A proline flanked by an arginine and a methionine marks the binding site on this target, a PAS domain-containing protein from Hyphomicrobiales.

Target sequence: MEGMFRDARLAHLFDYWRERRGNRPAPARRNIRPMEIPSILSIIHLIDVYENPLAFRHRLIGSEIIEALGRDVTGKWVDEEIYGEMAGEVFDGLAAVAWEMRPYRRLSRLDWIARPWLAMESLEMPLLDDDGRVNMILVGSSHFTVGADWGVARRLSWPITV

Starting binder, a 64-residue minibinder: HMTYEELLEELDELIWMFVLGPNGANVNPKERKRLKELLKIERKILKKEGESTEFIDKIYKEVN

That proline, target Pro34, lies between an arginine cluster and a hydrophobic patch. The binder's first helix spans both, with Asp12 and Glu13 facing the arginines and Trp16 resting on the patch. All structures and outcomes here are computational predictions, and none has been confirmed by experiment. Each design edits the baseline, the best binder so far, and is compared with it.

## Design 1

Binder Glu9 changes to Asp, Ile15 to Trp and Pro22 to Ile. The originals graze target Arg30, pack against Pro34 and touch Ile66, respectively. The modelled interface deteriorates, and no reliable pose emerges. Tryptophan may crowd the target's proline, but the edits cannot be separated.

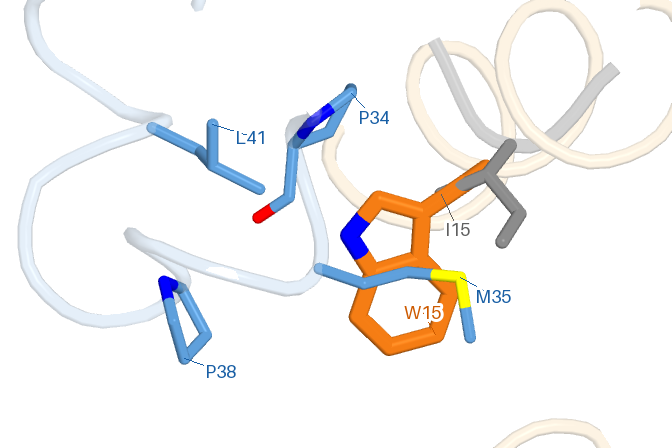
Ile15 to Trp near target Pro34, Met35, Pro38 and Leu41, with the old side chain gray, the new one orange and target residues blue. The close-ups each come from a single predicted structure, whose polar contacts are dashed; the discussion ignores those that don't recur across predictions.

## Design 2

Glu31 to Asp shortens a side chain in the binder's second helix that has no lasting target contact. Predicted binding is weaker, and the placement becomes uncertain. Contacts do not explain this, although aspartate generally favors helices less than glutamate does.

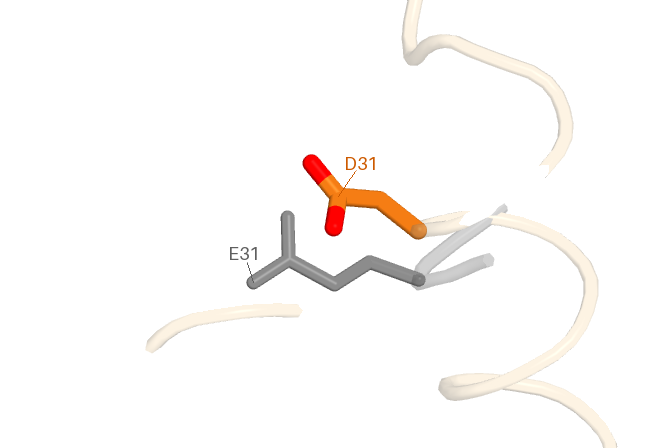
Glu31 to Asp, with no target residue near enough to draw.

## Design 3

Val19 to Ser alters the end of the binder's first helix, where valine packs against target Leu41. The modelled interface improves greatly, and this becomes the baseline. Serine only brushes Leu41, but neighboring binder Leu20 now reaches target Ile44, Ile61 and Gly62. A smaller, unbranched residue probably lets the following loop settle closer.

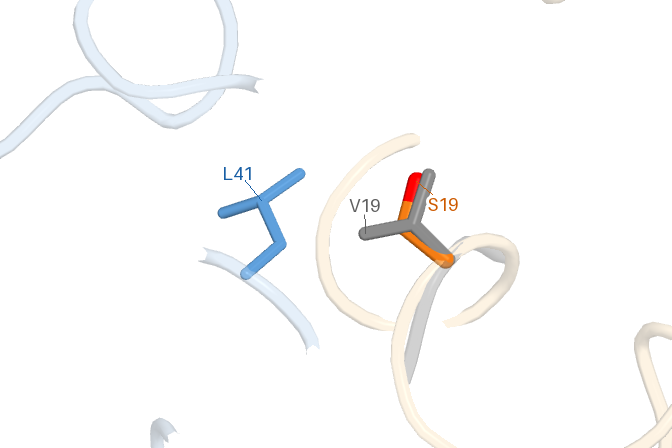
Val19 to Ser beside target Leu41.

## Design 4

The edits are Glu9 to Tyr, Asp12 to Tyr, Leu20 to Gln and Ile56 to Ala. On the target, the two acids pair with Arg30 and Arg33, Leu20 covers Ile44 and Leu60 through Gly62, and Ile56 touches Met35. The combination is predicted to be strongly deleterious, leaving no dependable pose. Losing both charge pairing and hydrophobic cover is a plausible cause.

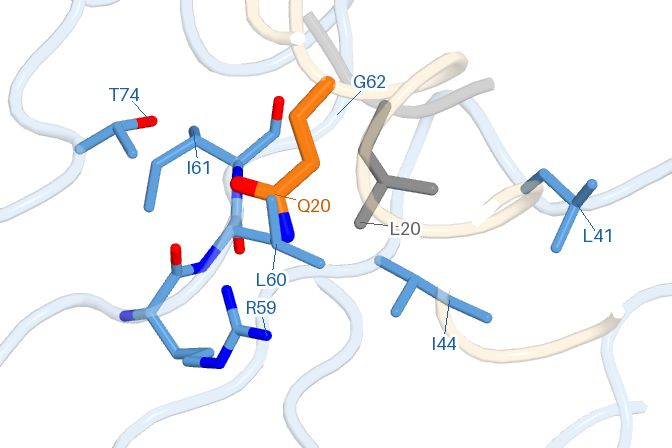
Leu20 to Gln, overlaid on the baseline pose, near target Ile44, Leu60, Ile61 and Gly62.

## Design 5

Ile15 goes to Val, Leu20 to Phe, Pro22 to Lys and Phe55 to His. Ile15 touches target Pro34, Leu20 the patch around Leu60, Pro22 the edges of Ile66 and Asp72, and Phe55 both Met35 and Pro38.

The modelled interaction gets much weaker. Phe20 keeps leucine's partners and contacts with target Met35 grow, but His55 loses Pro38, Lys22 finds no stable partner, and binder Asn26 leaves target Leu60. Extra packing at Met35 apparently cannot offset these losses.

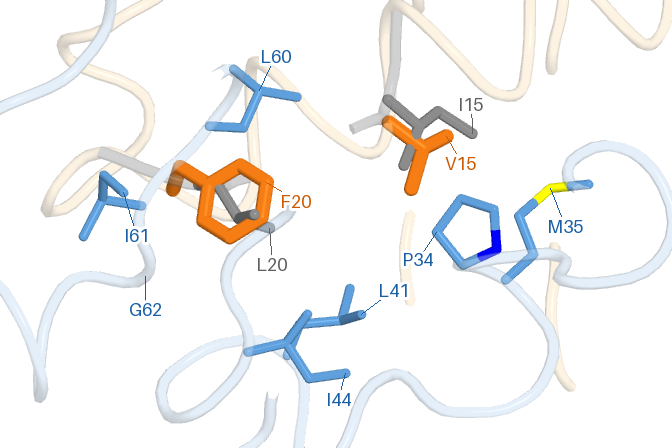
Leu20 to Phe and Ile15 to Val, with target Pro34, Met35, Ile44 and Leu60.

## Design 6

Met17 to Gln, Ser19 to Val and Glu51 to Lys come together. Met17 lies against target Leu60, Ser19 skims Leu41, and Glu51 stays clear of the target. Predicted binding is much weaker. Gln17 still meets Leu60 and Val19 packs on Leu41, but binder Leu20 loses target Ile61 and Gly62. This partly reverses design 3, suggesting that valine holds the loop away.

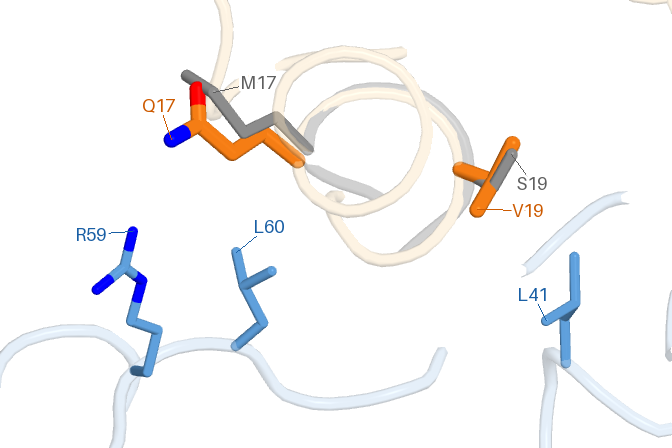
Met17 to Gln and Ser19 to Val near target Leu41, Arg59 and Leu60.

## Design 7

Pro22 to Val replaces a binder loop residue in marginal contact with target Ile66 and Asp72. The modelled interface deteriorates sharply, with no trustworthy pose. The old contacts are too slight to explain this, though removing proline may loosen the loop in this sequence.

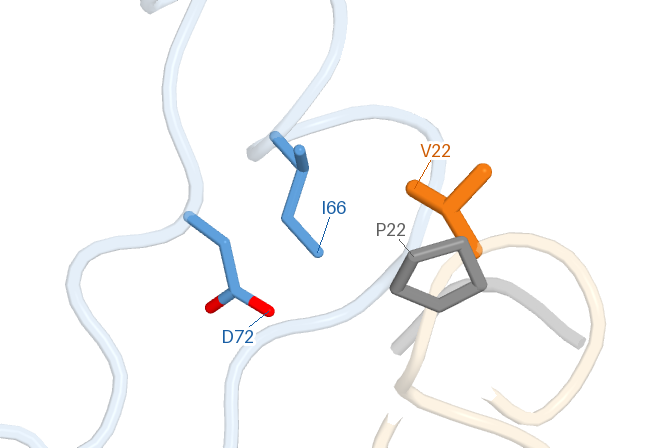
Pro22 to Val beside target Ile66 and Asp72.

## Design 8

This design combines Glu9 to Asp, Pro22 to Val, Glu42 to Met and Glu51 to Lys. Glu9 forms a salt bridge with target Arg30, Pro22 grazes Ile66 and Asp72, Glu42 grazes Met35, and Glu51 has no partner.

The set is predicted to be beneficial, and all four edits carry forward. Asp9 keeps the bridge, Val22 packs against target Ile66, and binder Leu8 gains target Arg33. Met42 remains marginal and Lys51 unengaged. Since Val22 alone is deleterious in design 7, its effect seems to depend on the accompanying edits.

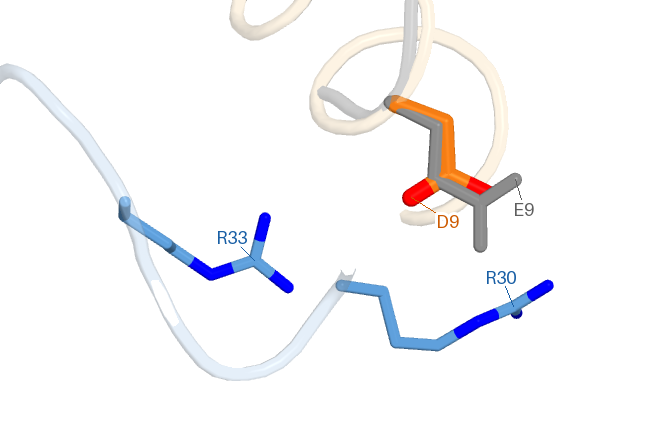
Glu9 to Asp near target Arg30 and Arg33.

## Design 9

Glu5 becomes Ser, Asp12 becomes Leu and Glu13 becomes Pro. Glu5 brushes target Arg30, Asp12 pairs with Arg33 and touches Pro34, and Glu13 bridges Arg29 and Arg59. The modelled interaction gets far weaker, and the pose is unresolved. Likely reasons are the loss of acids facing the arginines and a proline that disrupts the helix.

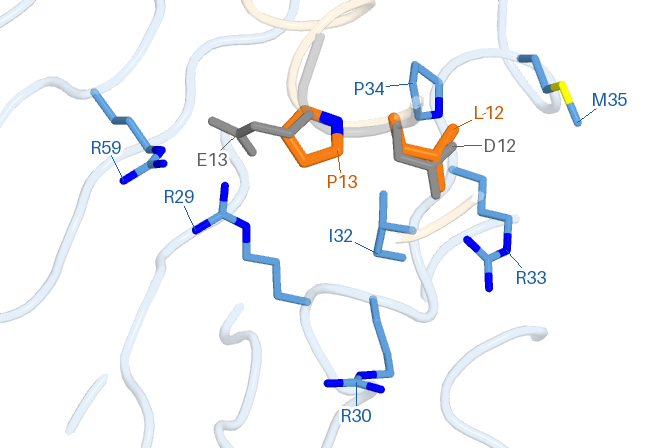
Glu13 to Pro and Asp12 to Leu, overlaid on the baseline pose, with target Arg29, Arg33, Pro34 and Arg59.

## Design 10

Asp9 to Glu, Ser19 to Val and Val22 to Pro restore starting residues. The outgoing side chains pair with target Arg30, skim Leu41 and pack against Ile66, respectively. Predicted binding is far weaker.

Glu9 keeps the bridge, Val19 meets Leu41 and binder Phe55 gains target Pro34, but Pro22 loses contact. Binder Trp16, Met17 and Leu20 also slip off target Ile32, Leu60 and Ile44, respectively. Valine at 19 again accompanies poorer Leu20 packing, though it is not isolated here.

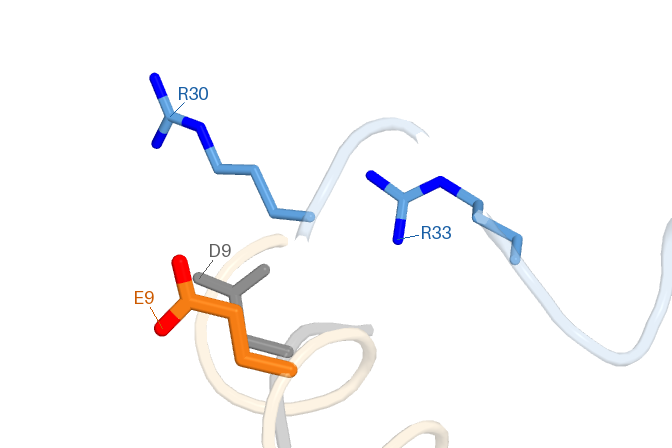
Asp9 to Glu near target Arg30 and Arg33.

## Design 11

Asn64 to Gln lengthens the binder's last residue, which has no persistent target contact. The edit is predicted to be neutral and is not kept. Glutamine also stays clear of the target, as suits a similar amide away from the interface.

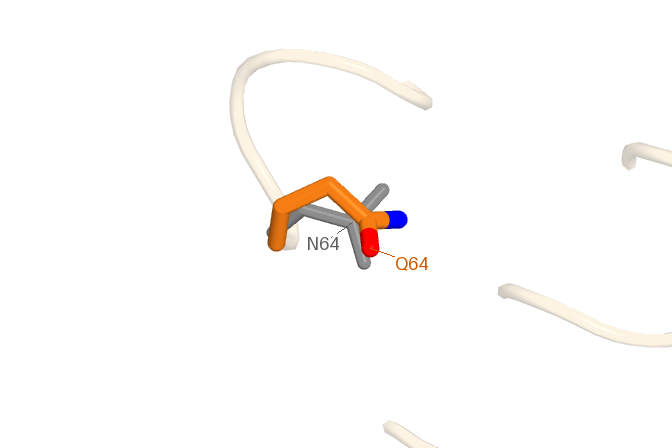
Asn64 to Gln, with no target residue within drawing range.

## Design 12

The edits are Asp12 to Arg, Met17 to Lys and Gly21 to Val. Asp12 pairs with target Arg33, Met17 covers Leu60, and Gly21 makes a backbone hydrogen bond with Ile61. The modelled interface deteriorates severely, and no placement is convincing. Added positive charge may repel the target's arginines, while valine may strain the loop's backbone.

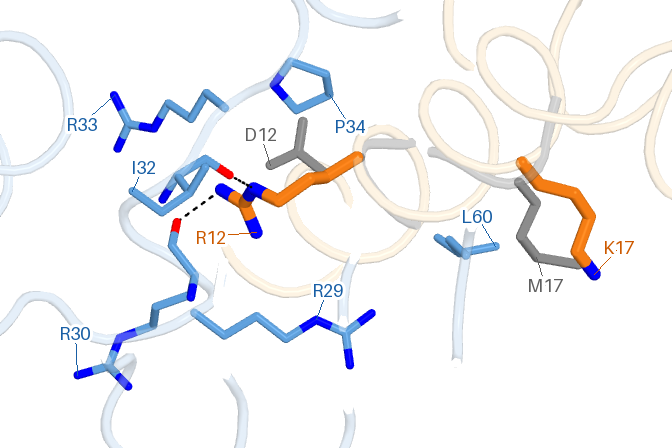
Asp12 to Arg and Met17 to Lys, with target Arg29, Arg30, Arg33 and Leu60.

## Design 13

Leu8 to Ala trims a first-helix side chain that lies against target Arg33. This single edit is predicted to be highly deleterious, and the pose becomes unreliable. Leucine probably covers the arginine's aliphatic stem, which alanine is too short to do, and may also support the binder's fold.

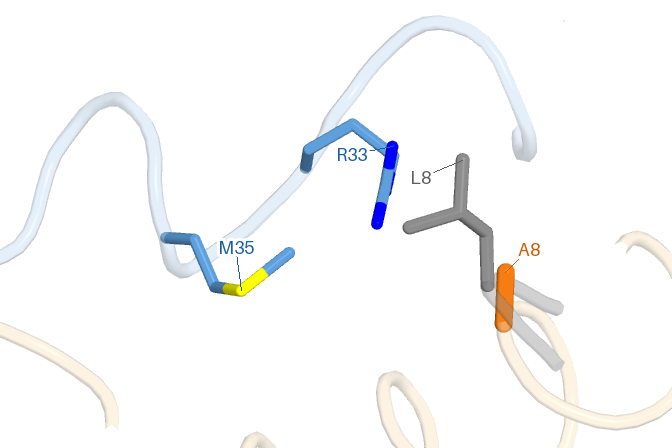
Leu8 to Ala near target Arg33 and Met35.

## Design 14

Asp12 changes to Trp, Gly21 to Lys and Phe55 to Lys. On the target, these positions engage Arg33 and Pro34, the backbone of Ile61, and Met35 and Pro38, respectively. The modelled interaction gets much weaker, without a settled pose. Any of the three could be responsible, since a salt bridge, a flexible glycine and an aromatic contact are all replaced.

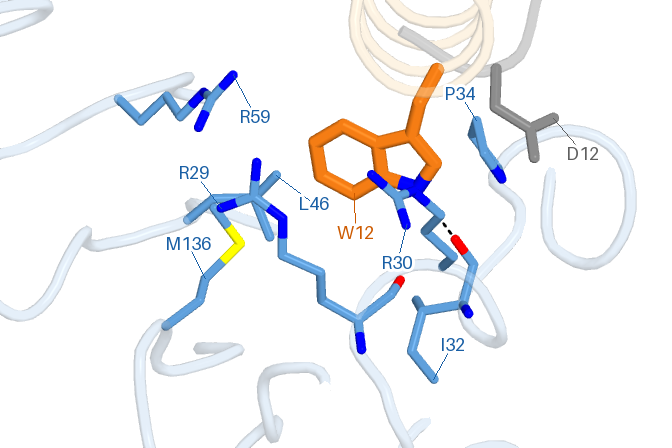
Asp12 to Trp among target Arg29, Arg30, Ile32 and Pro34.

## Design 15

Glu5 to Arg, Ile15 to Met and Phe55 to Trp are combined. Glu5 lightly touches target Arg30, Ile15 rests on Pro34, and Phe55 covers Met35 and Pro38. Predicted binding is far weaker, and the binder's position is uncertain. Charge repulsion at Arg30 or an ill-fitting larger ring could be the cause.

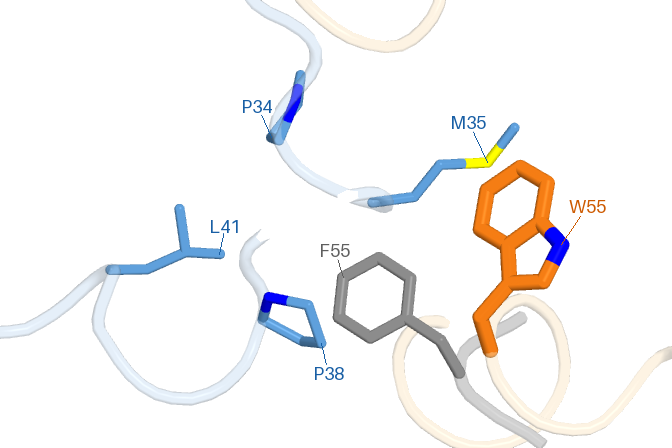
Phe55 to Trp, overlaid on the baseline pose, with target Pro34, Met35, Pro38 and Leu41.

## Design 16

Glu5 goes to Thr, Met17 to Gln, Leu20 to Met and Phe55 to Leu. Glu5 grazes target Arg30, Met17 and Leu20 share the patch around Leu60, and Phe55 meets Met35 and Pro38. The modelled interface deteriorates greatly, yielding no credible pose. Leu20 and Phe55 stay hydrophobic after editing, so shape may matter, although the two polar substitutions could equally be responsible.

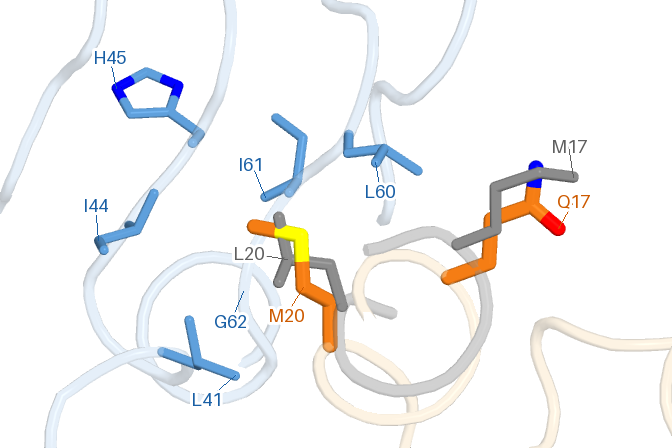
Leu20 to Met and Met17 to Gln, with target Ile44, Leu60, Ile61 and Gly62.

## Design 17

Leu7 to Phe, Ser52 to Asp and Ile59 to Leu affect binder positions without regular target contact. The modelled interaction gets stronger, and all three are kept. The new residues also stay off the target, but binder Met42 now packs against target Met35. An adjustment among the binder's helices is a possible explanation, with no single edit to credit.

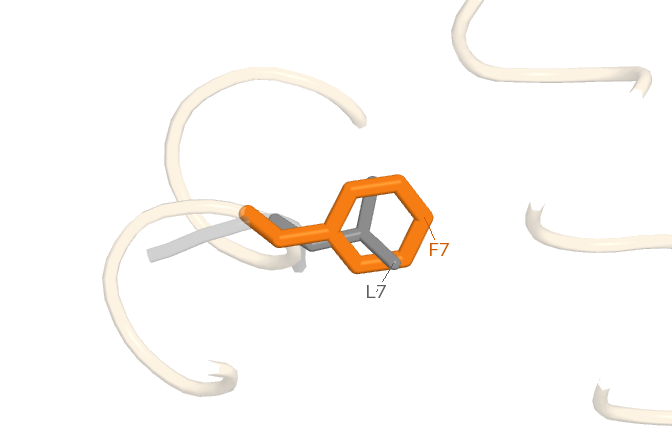
Leu7 to Phe, with no target residue close enough to show.

## What the target favors

Design 17 is the best overall, with a confidently modelled interface and predicted binding far stronger than at the start. It carries the edits of designs 3, 8 and 17.

Final sequence: HMTYEEFLDELDELIWMFSLGVNGANVNPKERKRLKELLKIMRKILKKEGKDTEFIDKLYKEVN

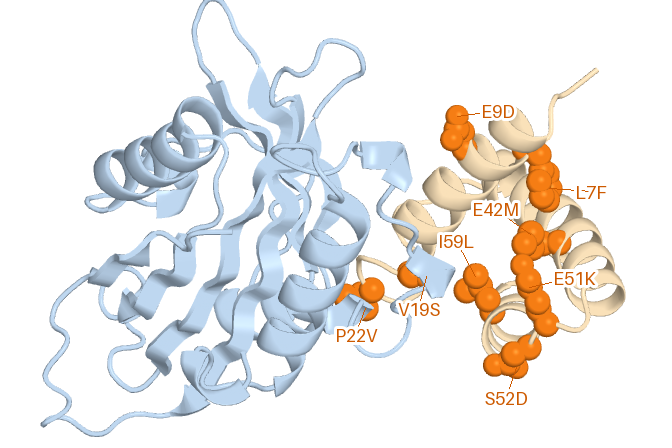
The final complex, with the target pale blue, the binder pale orange and side chains that differ from the start as orange spheres.

The predictions favor acids at binder positions 9, 12 and 13, facing target Arg30, Arg33 and the Arg29/Arg59 pair, with binder Leu8 alongside Arg33. Hydrophobic side chains carry the rest. Binder Ile15 and Trp16 cover target Pro34, and Trp16, which is never varied, extends to Ile32, Leu41, Ile44 and Leu46. Binder Met42, Leu46 and Phe55 surround target Met35, with Phe55 also reaching Pro38.

Around target Leu60 and Ile61, the predictions favor binder Met17, a small serine at 19, a close-fitting Leu20 and Gly21 for the backbone hydrogen bond. Binder Val22 suits target Ile66 only in some sequence contexts.

The clearest things to avoid are valine at 19 and trimming Leu8. Positive charge facing the arginines and replacement of Asp12, Leu20, Gly21 or Phe55 are also disfavored, though that evidence comes only from combined edits.